# Tuning a nanobody against a P-II family nitrogen regulator

The starting design is a 120-residue nanobody modelled against a P-II family nitrogen regulator from Caldisericota. Its CDR3 reaches target strands and loops, while CDR1, CDR2 and the framework rest mainly on helices. All structures and binding changes here are computed, and none is confirmed by measurement.

Target: MAYLLVVVLNKTEKINRILERFIEVDVRGATIIDSIGMGRTLEPEVSTFSTLLEIFNVGSGRYPENKTIFTVIKEEKTLREAQRVVKEELNDFKEPGTGIMFVVPVIDFVGLAPSLEEEKKAIEEKRKIEKII

Starting binder: EVQLVESGGGVVQPGGSLRLSCAASGFPLRLGNNYWYRQAAGIERELIAAIKANGTTDYVDSVKGRFTISRDNSENTMYLQMNSLRAEDTGLYYCATEMLLNQFQRILYWGQGTLVTVSS

This is the structural model for those sequences.
């Protein structure tokens, strides 16, 4: 069993720092997608004011204002370190509207890049076989 | 463009020492896992030492206690200190750095290699 860590945040300026700290705790990859909240799509006056902002801000990347980060983590220790990193960078989510973080169990997965430990074991297995032969 | 350039290879007597360097440009080594590999004649290239982004090091058993990997982030250079060299350490030594674009795409950048010959 593995874990899917999901973080939805509107403080997008924090993303690079979070990703760098993920690397430091051995979360070496993640997927980042642009996202938009339900309330923003339902605002009564969104079309008029948002259209003006889009006209003046084309190519700025200001819309949508959310980012969603997700990563599959195999080990519970790594998951806890990743959660700690996110909480620290986002001030423990104390400010209303910071975002949400949750964990979903992953029953099965394929396609993850091999770990350093997996590559090292493959080399040791080759050398053991060669010595027997 | 990411470039890795090895140096420090040469001919050395058994029991001797060499220090290999790997200068990187176009990618900060501190953000990746960094490796030394070696390739002896007729054998596949094999991982011998690693230094992770967090500074943690690891070695295959055949070089533990003799080889030390290190990294200087300010110079964007990694090193392999090789002590107590043996004839079986002869080979072409490559440095490499790994970046994961995501969890399934890995980019591995290689140097061109530096030759180490251990002979009496």
């Amino acid at each position: 069993m593995a874990y899917l860590l999901v973080v939805v945040l509107n403080k997008t300026e924090k993303i690079n720092r979070i990703l760098e700290r993920f690397i430091e705790v051995d979360v070496r990859g993640a997927t980042i997608i642009d996202s938009i909240g339900m309330g923003r799509t339902l605002e009564p006056e969104v079309s008029t004011f948002s259209t003006l902002l889009e006209i003046f801000n084309v190519g700025s990347g200001r819309y949508p204002e959310n980012k969603t980060i997700f990563t599959v983590i195999k080990e519970e220790k790594t998951l806890r370190e990743a959660q700690r990193v996110v909480k620290e960078e986002l001030n423990d989510f104390k400010e209303p509207g910071t975002g949400i973080m949750f964990v979903v169990p992953v029953i099965d997965f394929v396609g993850l890049a091999p770990s350093l430990e997996e590559e090292k074991k493959a080399i040791e297995e080759k050398r053991k076989i060669e010595k027997i032969i | 463009e990411v470039q890795l350039v090895e140096s420090g290879g040469g001919v050395v007597q058994p029991g001797g020492s060499l220090r290999l360097s790997c200068a990187a440009s176009g990618f900060p080594l501190r953000l990746g896992n960094n490796y030394w590999y070696r390739q002896a004649a007729g054998i596949e290239r094999e991982l011998i030492a690693a230094i992770k982004a967090n500074g943690t090091t690891d070695y295959v058993d055949s070089v533990k206690g003799r080889f030390t990997i290190s990294r200087d982030n300010s110079e964007n250079t990694m090193y392999l200190q090789m002590n107590s060299l043996r004839a079986e350490d002869t080979g072409l030594y490559y440095c490499a750095t790994e970046m994961l674009l995501n969890q399934f795409q890995r980019i591995l950048y290689w140097g061109q290699g530096t030759l180490v010959t251990v002979s009496s």

Numbering is sequential along each chain rather than by an antibody scheme, and residues belong to the binder unless labelled as the target's. Q103 sits against target T71 and V72, while Y35, A50 and K52 gather around target L116. E98 and R106 form salt bridges with target R28 and E119, respectively. Each candidate is built on the reference, meaning the best design so far.

## 1. Y59→F/N102→D/F104→L

Y59's backbone hydrogen-bonds to target K120, N102 grazes target G29 through T31, and F104 skims target G111 and A113. As a result of these substitutions, predicted affinity is lost. No reliable pose emerges to show which change is responsible.

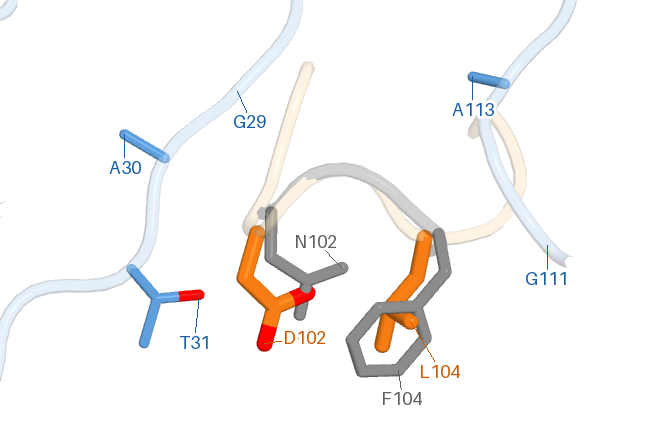
N102→D/F104→L near target G29, T31 and A113, with old side chains gray, new ones orange and target residues blue. Dashes in these pictures mark polar contacts in a single prediction; a bond that most other predictions lack is treated as absent in the text.

## 2. Q103→P/F104→Y/Q105→G

Q103 hydrogen-bonds to target T71 and the backbones of target V72 and A113. F104 is peripheral, and Q105 has no steady partner. Following the substitutions, the modelled complex is far less stable. Its geometry is uncertain, but proline lacks both glutamine's amide and a backbone NH, which could undo that bonding.

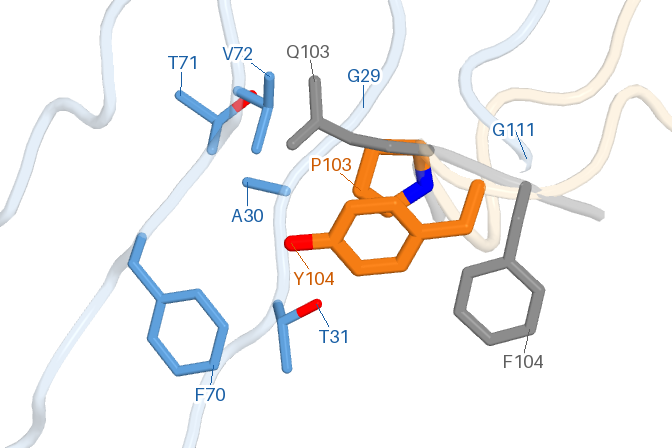
Q103→P/F104→Y beside target T71, V72 and G111.

## 3. G32→N/N33→I/F104→Y

In CDR1, G32 makes no lasting contact and N33 brushes target R28, while CDR3's F104 skims target G111 and A113. Following these changes, the complex shows essentially unchanged predicted binding, so the reference stays.

I33 packs against target R28, and N32 and Y104 add no contacts. Elsewhere, K52 loses its salt bridge to target E117 and Y59 its bond to target K120, perhaps cancelling the gain.

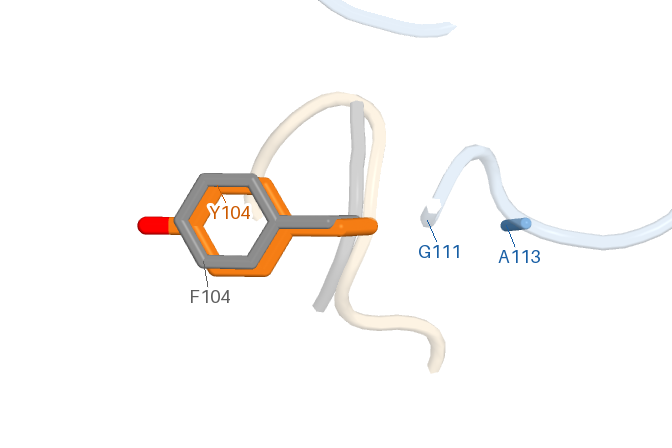
F104→Y beside target G111 and A113.

## 4. A50→I/K52→P/N102→F

CDR2's A50 and K52 rest on target L116, and K52 also pairs with target D26 and E117. N102 makes only glancing contact. Introducing these substitutions sharply lowers predicted affinity and leaves no dependable pose. Losing a positive charge beside acidic residues is one plausible cause, and distortion by proline is another.

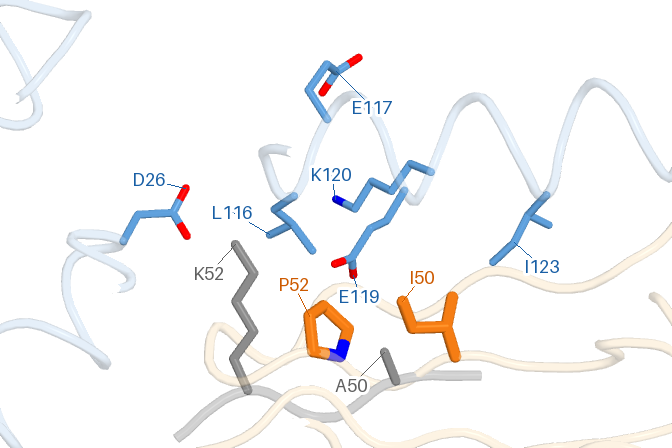
K52→P/A50→I near target D26, L116 and E117.

## 5. N54→R/N102→Y/Q103→Y

N54 leans on target E24, N102 lies near target A30, and Q103 bonds to the target strand. Against the reference, this variant loses heavily on computed affinity. It cannot be placed reliably, so crowding by the larger side chains and loss of glutamine's bonds remain guesses.

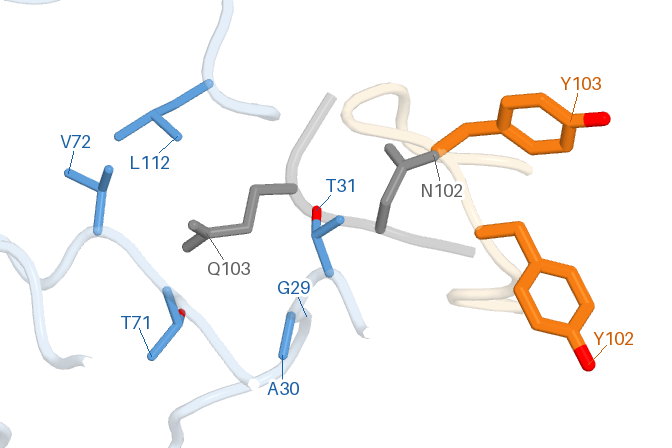
Q103→Y/N102→Y laid onto the reference pose, near target A30, T71 and V72.

## 6. A53→F/D58→R/Q103→N

A53 touches target I23, D58 pairs with target K120, and Q103 reaches target T71 and V72. With these substitutions, much of the predicted affinity is lost, and the pose is unresolved. Arginine may repel the target lysine, asparagine may fall short of the strand, or phenylalanine may crowd the helix.

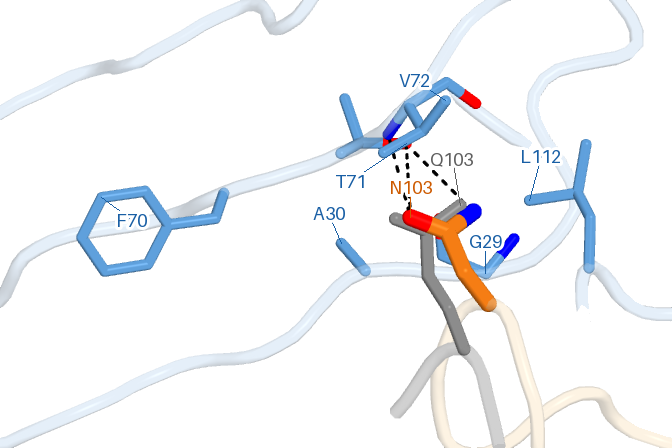
Q103→N beside target T71, V72 and L112.

## 7. D58→N/N102→S

D58 forms a salt bridge with target K120, whereas N102 only grazes target G29 through T31. Following this pair, the complex is predicted to be less stable. Neutralizing the aspartate is a reasonable suspect, though there is no trustworthy structure to check.

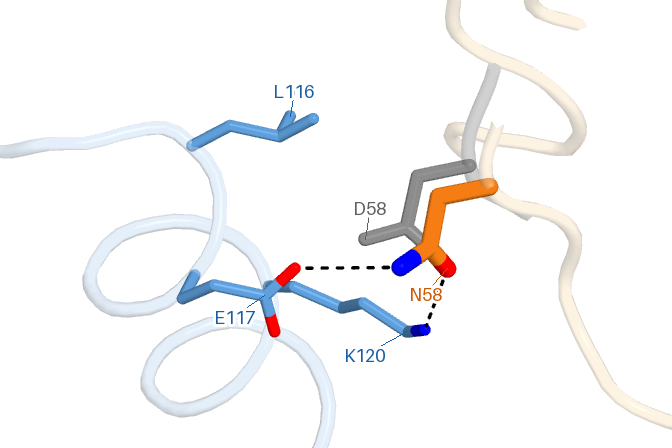
D58→N near target L116, E117 and K120.

## 8. N54→G/L108→V

N54 packs against target E24, and L108 in CDR3 has no steady contact. Following these substitutions, the complex shows improved predicted binding and becomes the reference.

The pose shifts: V108 meets target L116, E98 bonds to that residue's backbone, and L47 contacts target E117 and K120. G54 hardly reaches target E24. Framework links to target E119 and K126 disappear, as does R38's like-charge approach to target R127. Better seating around target L116 may explain the gain, but neither substitution is isolated.

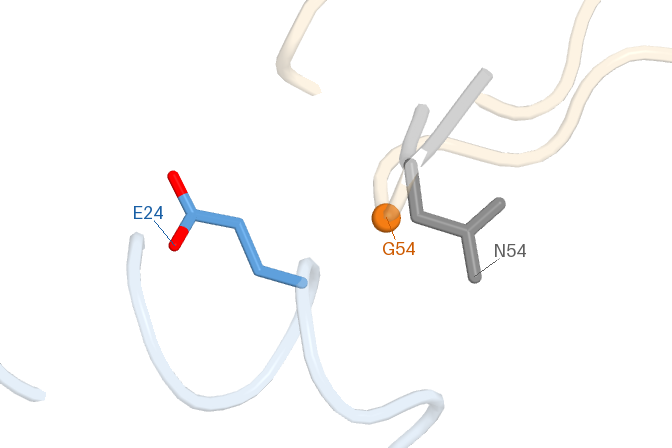
N54→G beside target E24.

## 9. Q103→H/F104→Y

Q103 still bonds to target T71, V72 and A113, with F104 at the edge. Introducing this pair greatly lowers expected affinity, and no convincing pose results. Since Y104 is tolerated in candidate 3, histidine is the likelier problem, perhaps because its rigid polar ring cannot reproduce glutamine's bonds.

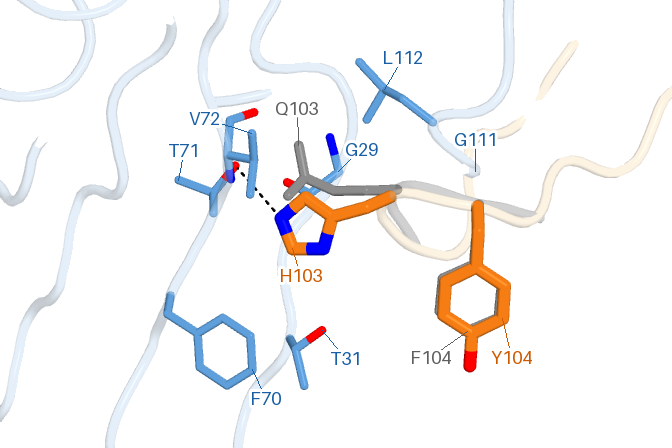
Q103→H/F104→Y near target T71, V72 and G111.

## 10. G54→N/F104→Y

G54 lightly touches target E24, as F104 does target G111 and A113. Against the reference, the variant loses on predicted affinity. Both new residues remain marginal, but A53 loses its packing on target I23. Asparagine may alter the CDR2 turn, although a contribution from tyrosine cannot be excluded.

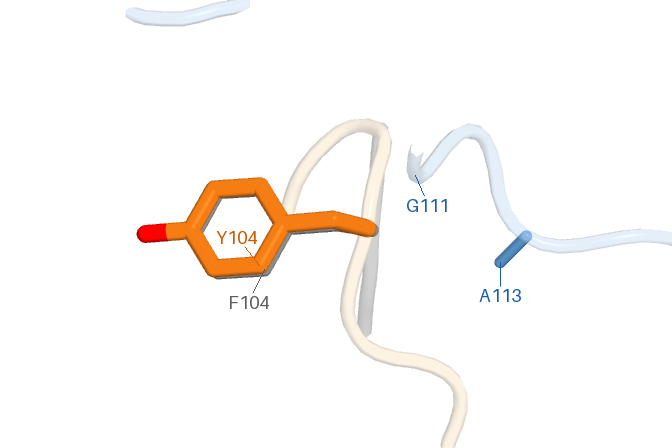
F104→Y next to target G111 and A113.

## 11. E98→I/R106→V

E98 contacts target S115 and bonds to the backbone of target L116. R106 bonds to the backbone of target P114, lies against target L116 and pairs with target E119. As a result of the substitutions, computed affinity falls steeply. The pose is undetermined, but neither hydrocarbon side chain could supply those polar interactions.

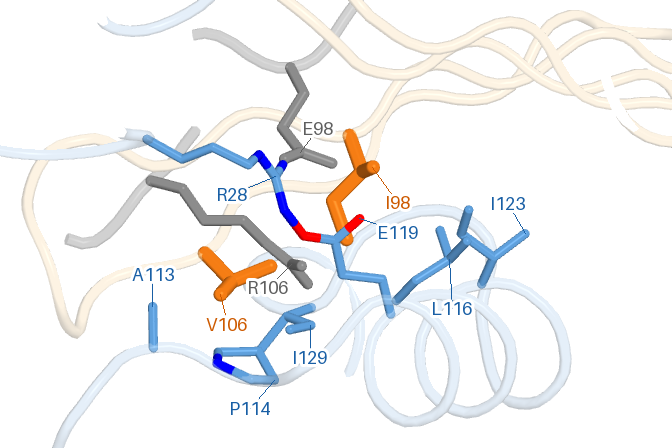
R106→V/E98→I near target P114, L116 and E119.

## 12. R30→K/E98→V

CDR1's R30 pairs with target E20, while E98 holds the backbone of target L116. Following these changes, the modelled complex is much less stable and lacks a clear pose. Lysine preserves the positive charge, so suspicion falls again on replacing E98 with a nonpolar residue.

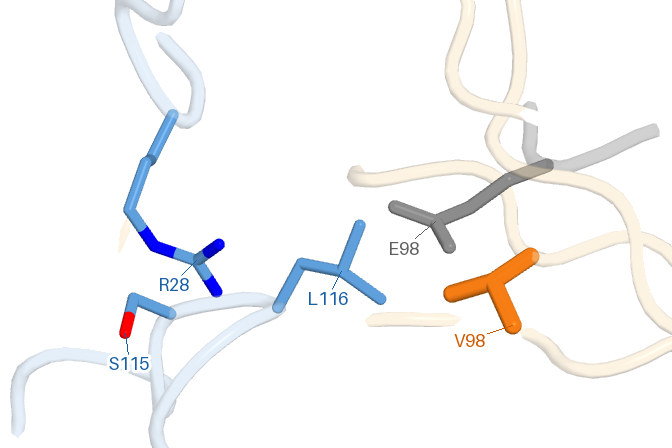
E98→V near target R28, S115 and L116.

## 13. G54→S/L100→F/Q103→F

G54 grazes target E24, L100 rests on target R28, and Q103 bonds to target T71 and V72. With these substitutions, predicted binding improves, and all are carried into the new reference.

F100 spreads across target R28 and A113 through S115. F103 gives up glutamine's side-chain bonds but packs against target A30, F70, T71, V72 and L112, with backbone bonds to target R28 and A113. S54 stays peripheral. Broader CDR3 packing probably helps, though the credit cannot be divided.

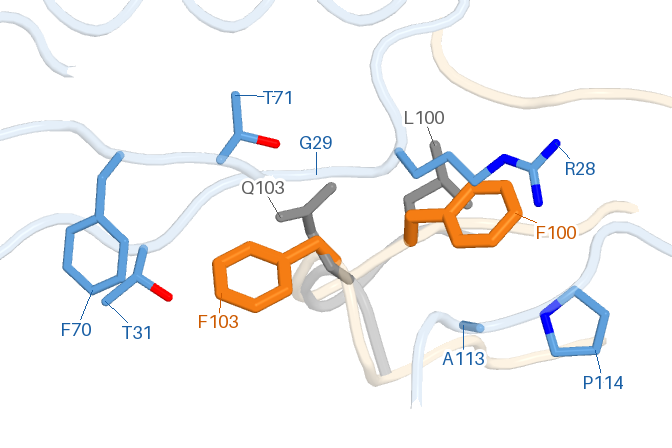
Q103→F/L100→F among target R28, F70, T71 and P114.

## 14. L101→D/F103→Q/Q105→F

L101 and Q105 brush target A30 and A113, respectively, while F103 lies against the target strand. Introducing these substitutions lowers predicted affinity.

Q103 recovers its hydrogen bonds, D101 makes a backbone bond with target A30, and F105 remains marginal. F100 gains target I23 but leaves target A113, and Y35 and E98 lose packing on target E117 and L116, respectively. That loosening may outweigh the added bonds.

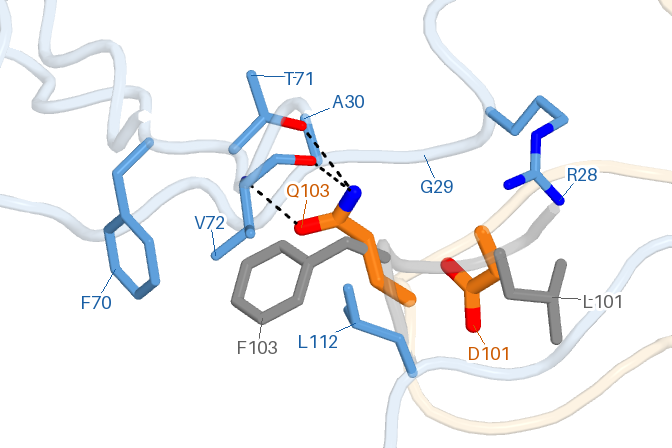
F103→Q/L101→D near target A30, T71 and V72.

## 15. Y35→W/F100→D

Y35 sits on target L116 and E117, and F100 covers target R28 and A113 through S115. Against the reference, this variant loses badly on predicted affinity, with no credible pose. Aspartate could pair with arginine but probably cannot replace the ring's packing, and tryptophan may be too bulky.

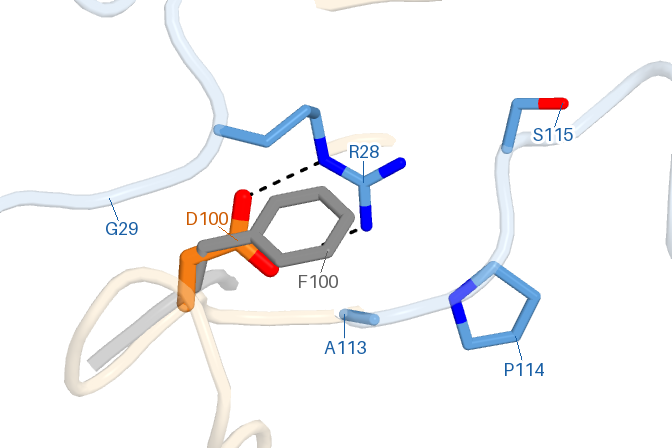
F100→D near target R28, P114 and S115.

## 16. F100→Y/F103→Q

F100 lies across target R28 and A113 through S115, and F103 contacts target F70 through V72. As a result of this pair, predicted affinity is gained, and the candidate becomes the reference.

Y100 keeps its packing on target R28 and A113 and adds hydrogen bonds to the backbones of target P114 and S115. Q103 regains its strand bonds. Tyrosine's hydroxyl plausibly contributes, since Q103 also returns in the lower-ranked candidate 14, but Y100 is never tested alone.

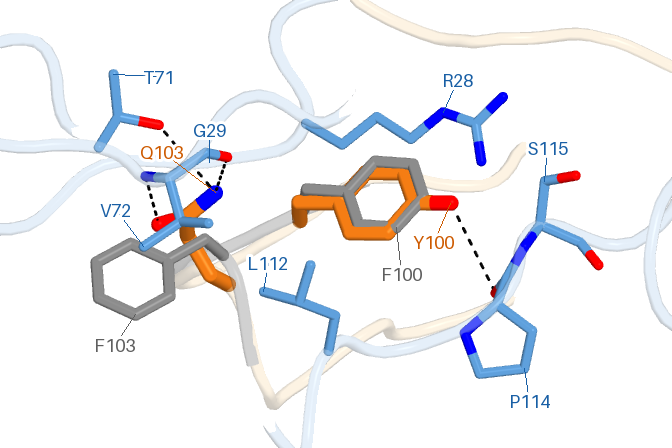
F103→Q/F100→Y among target R28, T71, V72, P114 and S115.

## What the predictions favor

Candidate 16 is the overall best, ranking far above the start in predicted binding. Its net substitutions are N54→S/L100→Y/L108→V.

Final binder: EVQLVESGGGVVQPGGSLRLSCAASGFPLRLGNNYWYRQAAGIERELIAAIKASGTTDYVDSVKGRFTISRDNSENTMYLQMNSLRAEDTGLYYCATEMYLNQFQRIVYWGQGTLVTVSS

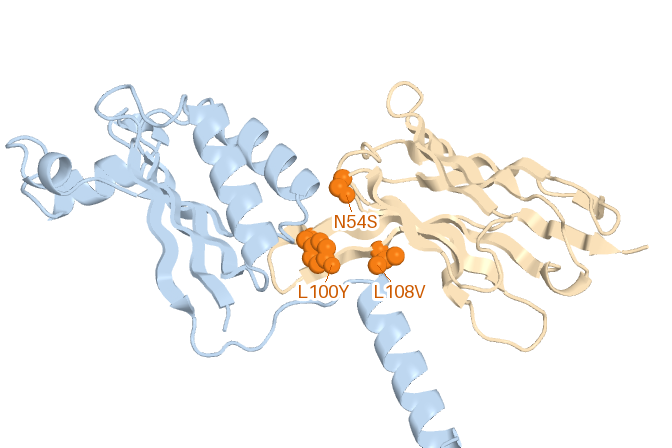
The final complex, with the target pale blue, the binder pale orange and side chains that differ from the start as orange spheres.

The predictions favor a CDR3 that combines packing with hydrogen bonds to the target backbone. That means an aromatic residue at 100, with tyrosine in the best design, and E98 and R106 reaching the stretch from target P114 to E119. Position 103 accommodates either glutamine for bonding or phenylalanine for packing.

Around that core, the favored design surrounds target L116 with Y35, Y37 and V108, and places positive R30 and K52 opposite target E20 and E117. It keeps positions 53 and 54 small beside the target helix.

The warnings all come from combined substitutions, so they are tentative. The predictions disfavor nonpolar replacements at 98 and 106, aspartate at 100, proline at 52, and proline, asparagine, histidine or tyrosine at 103.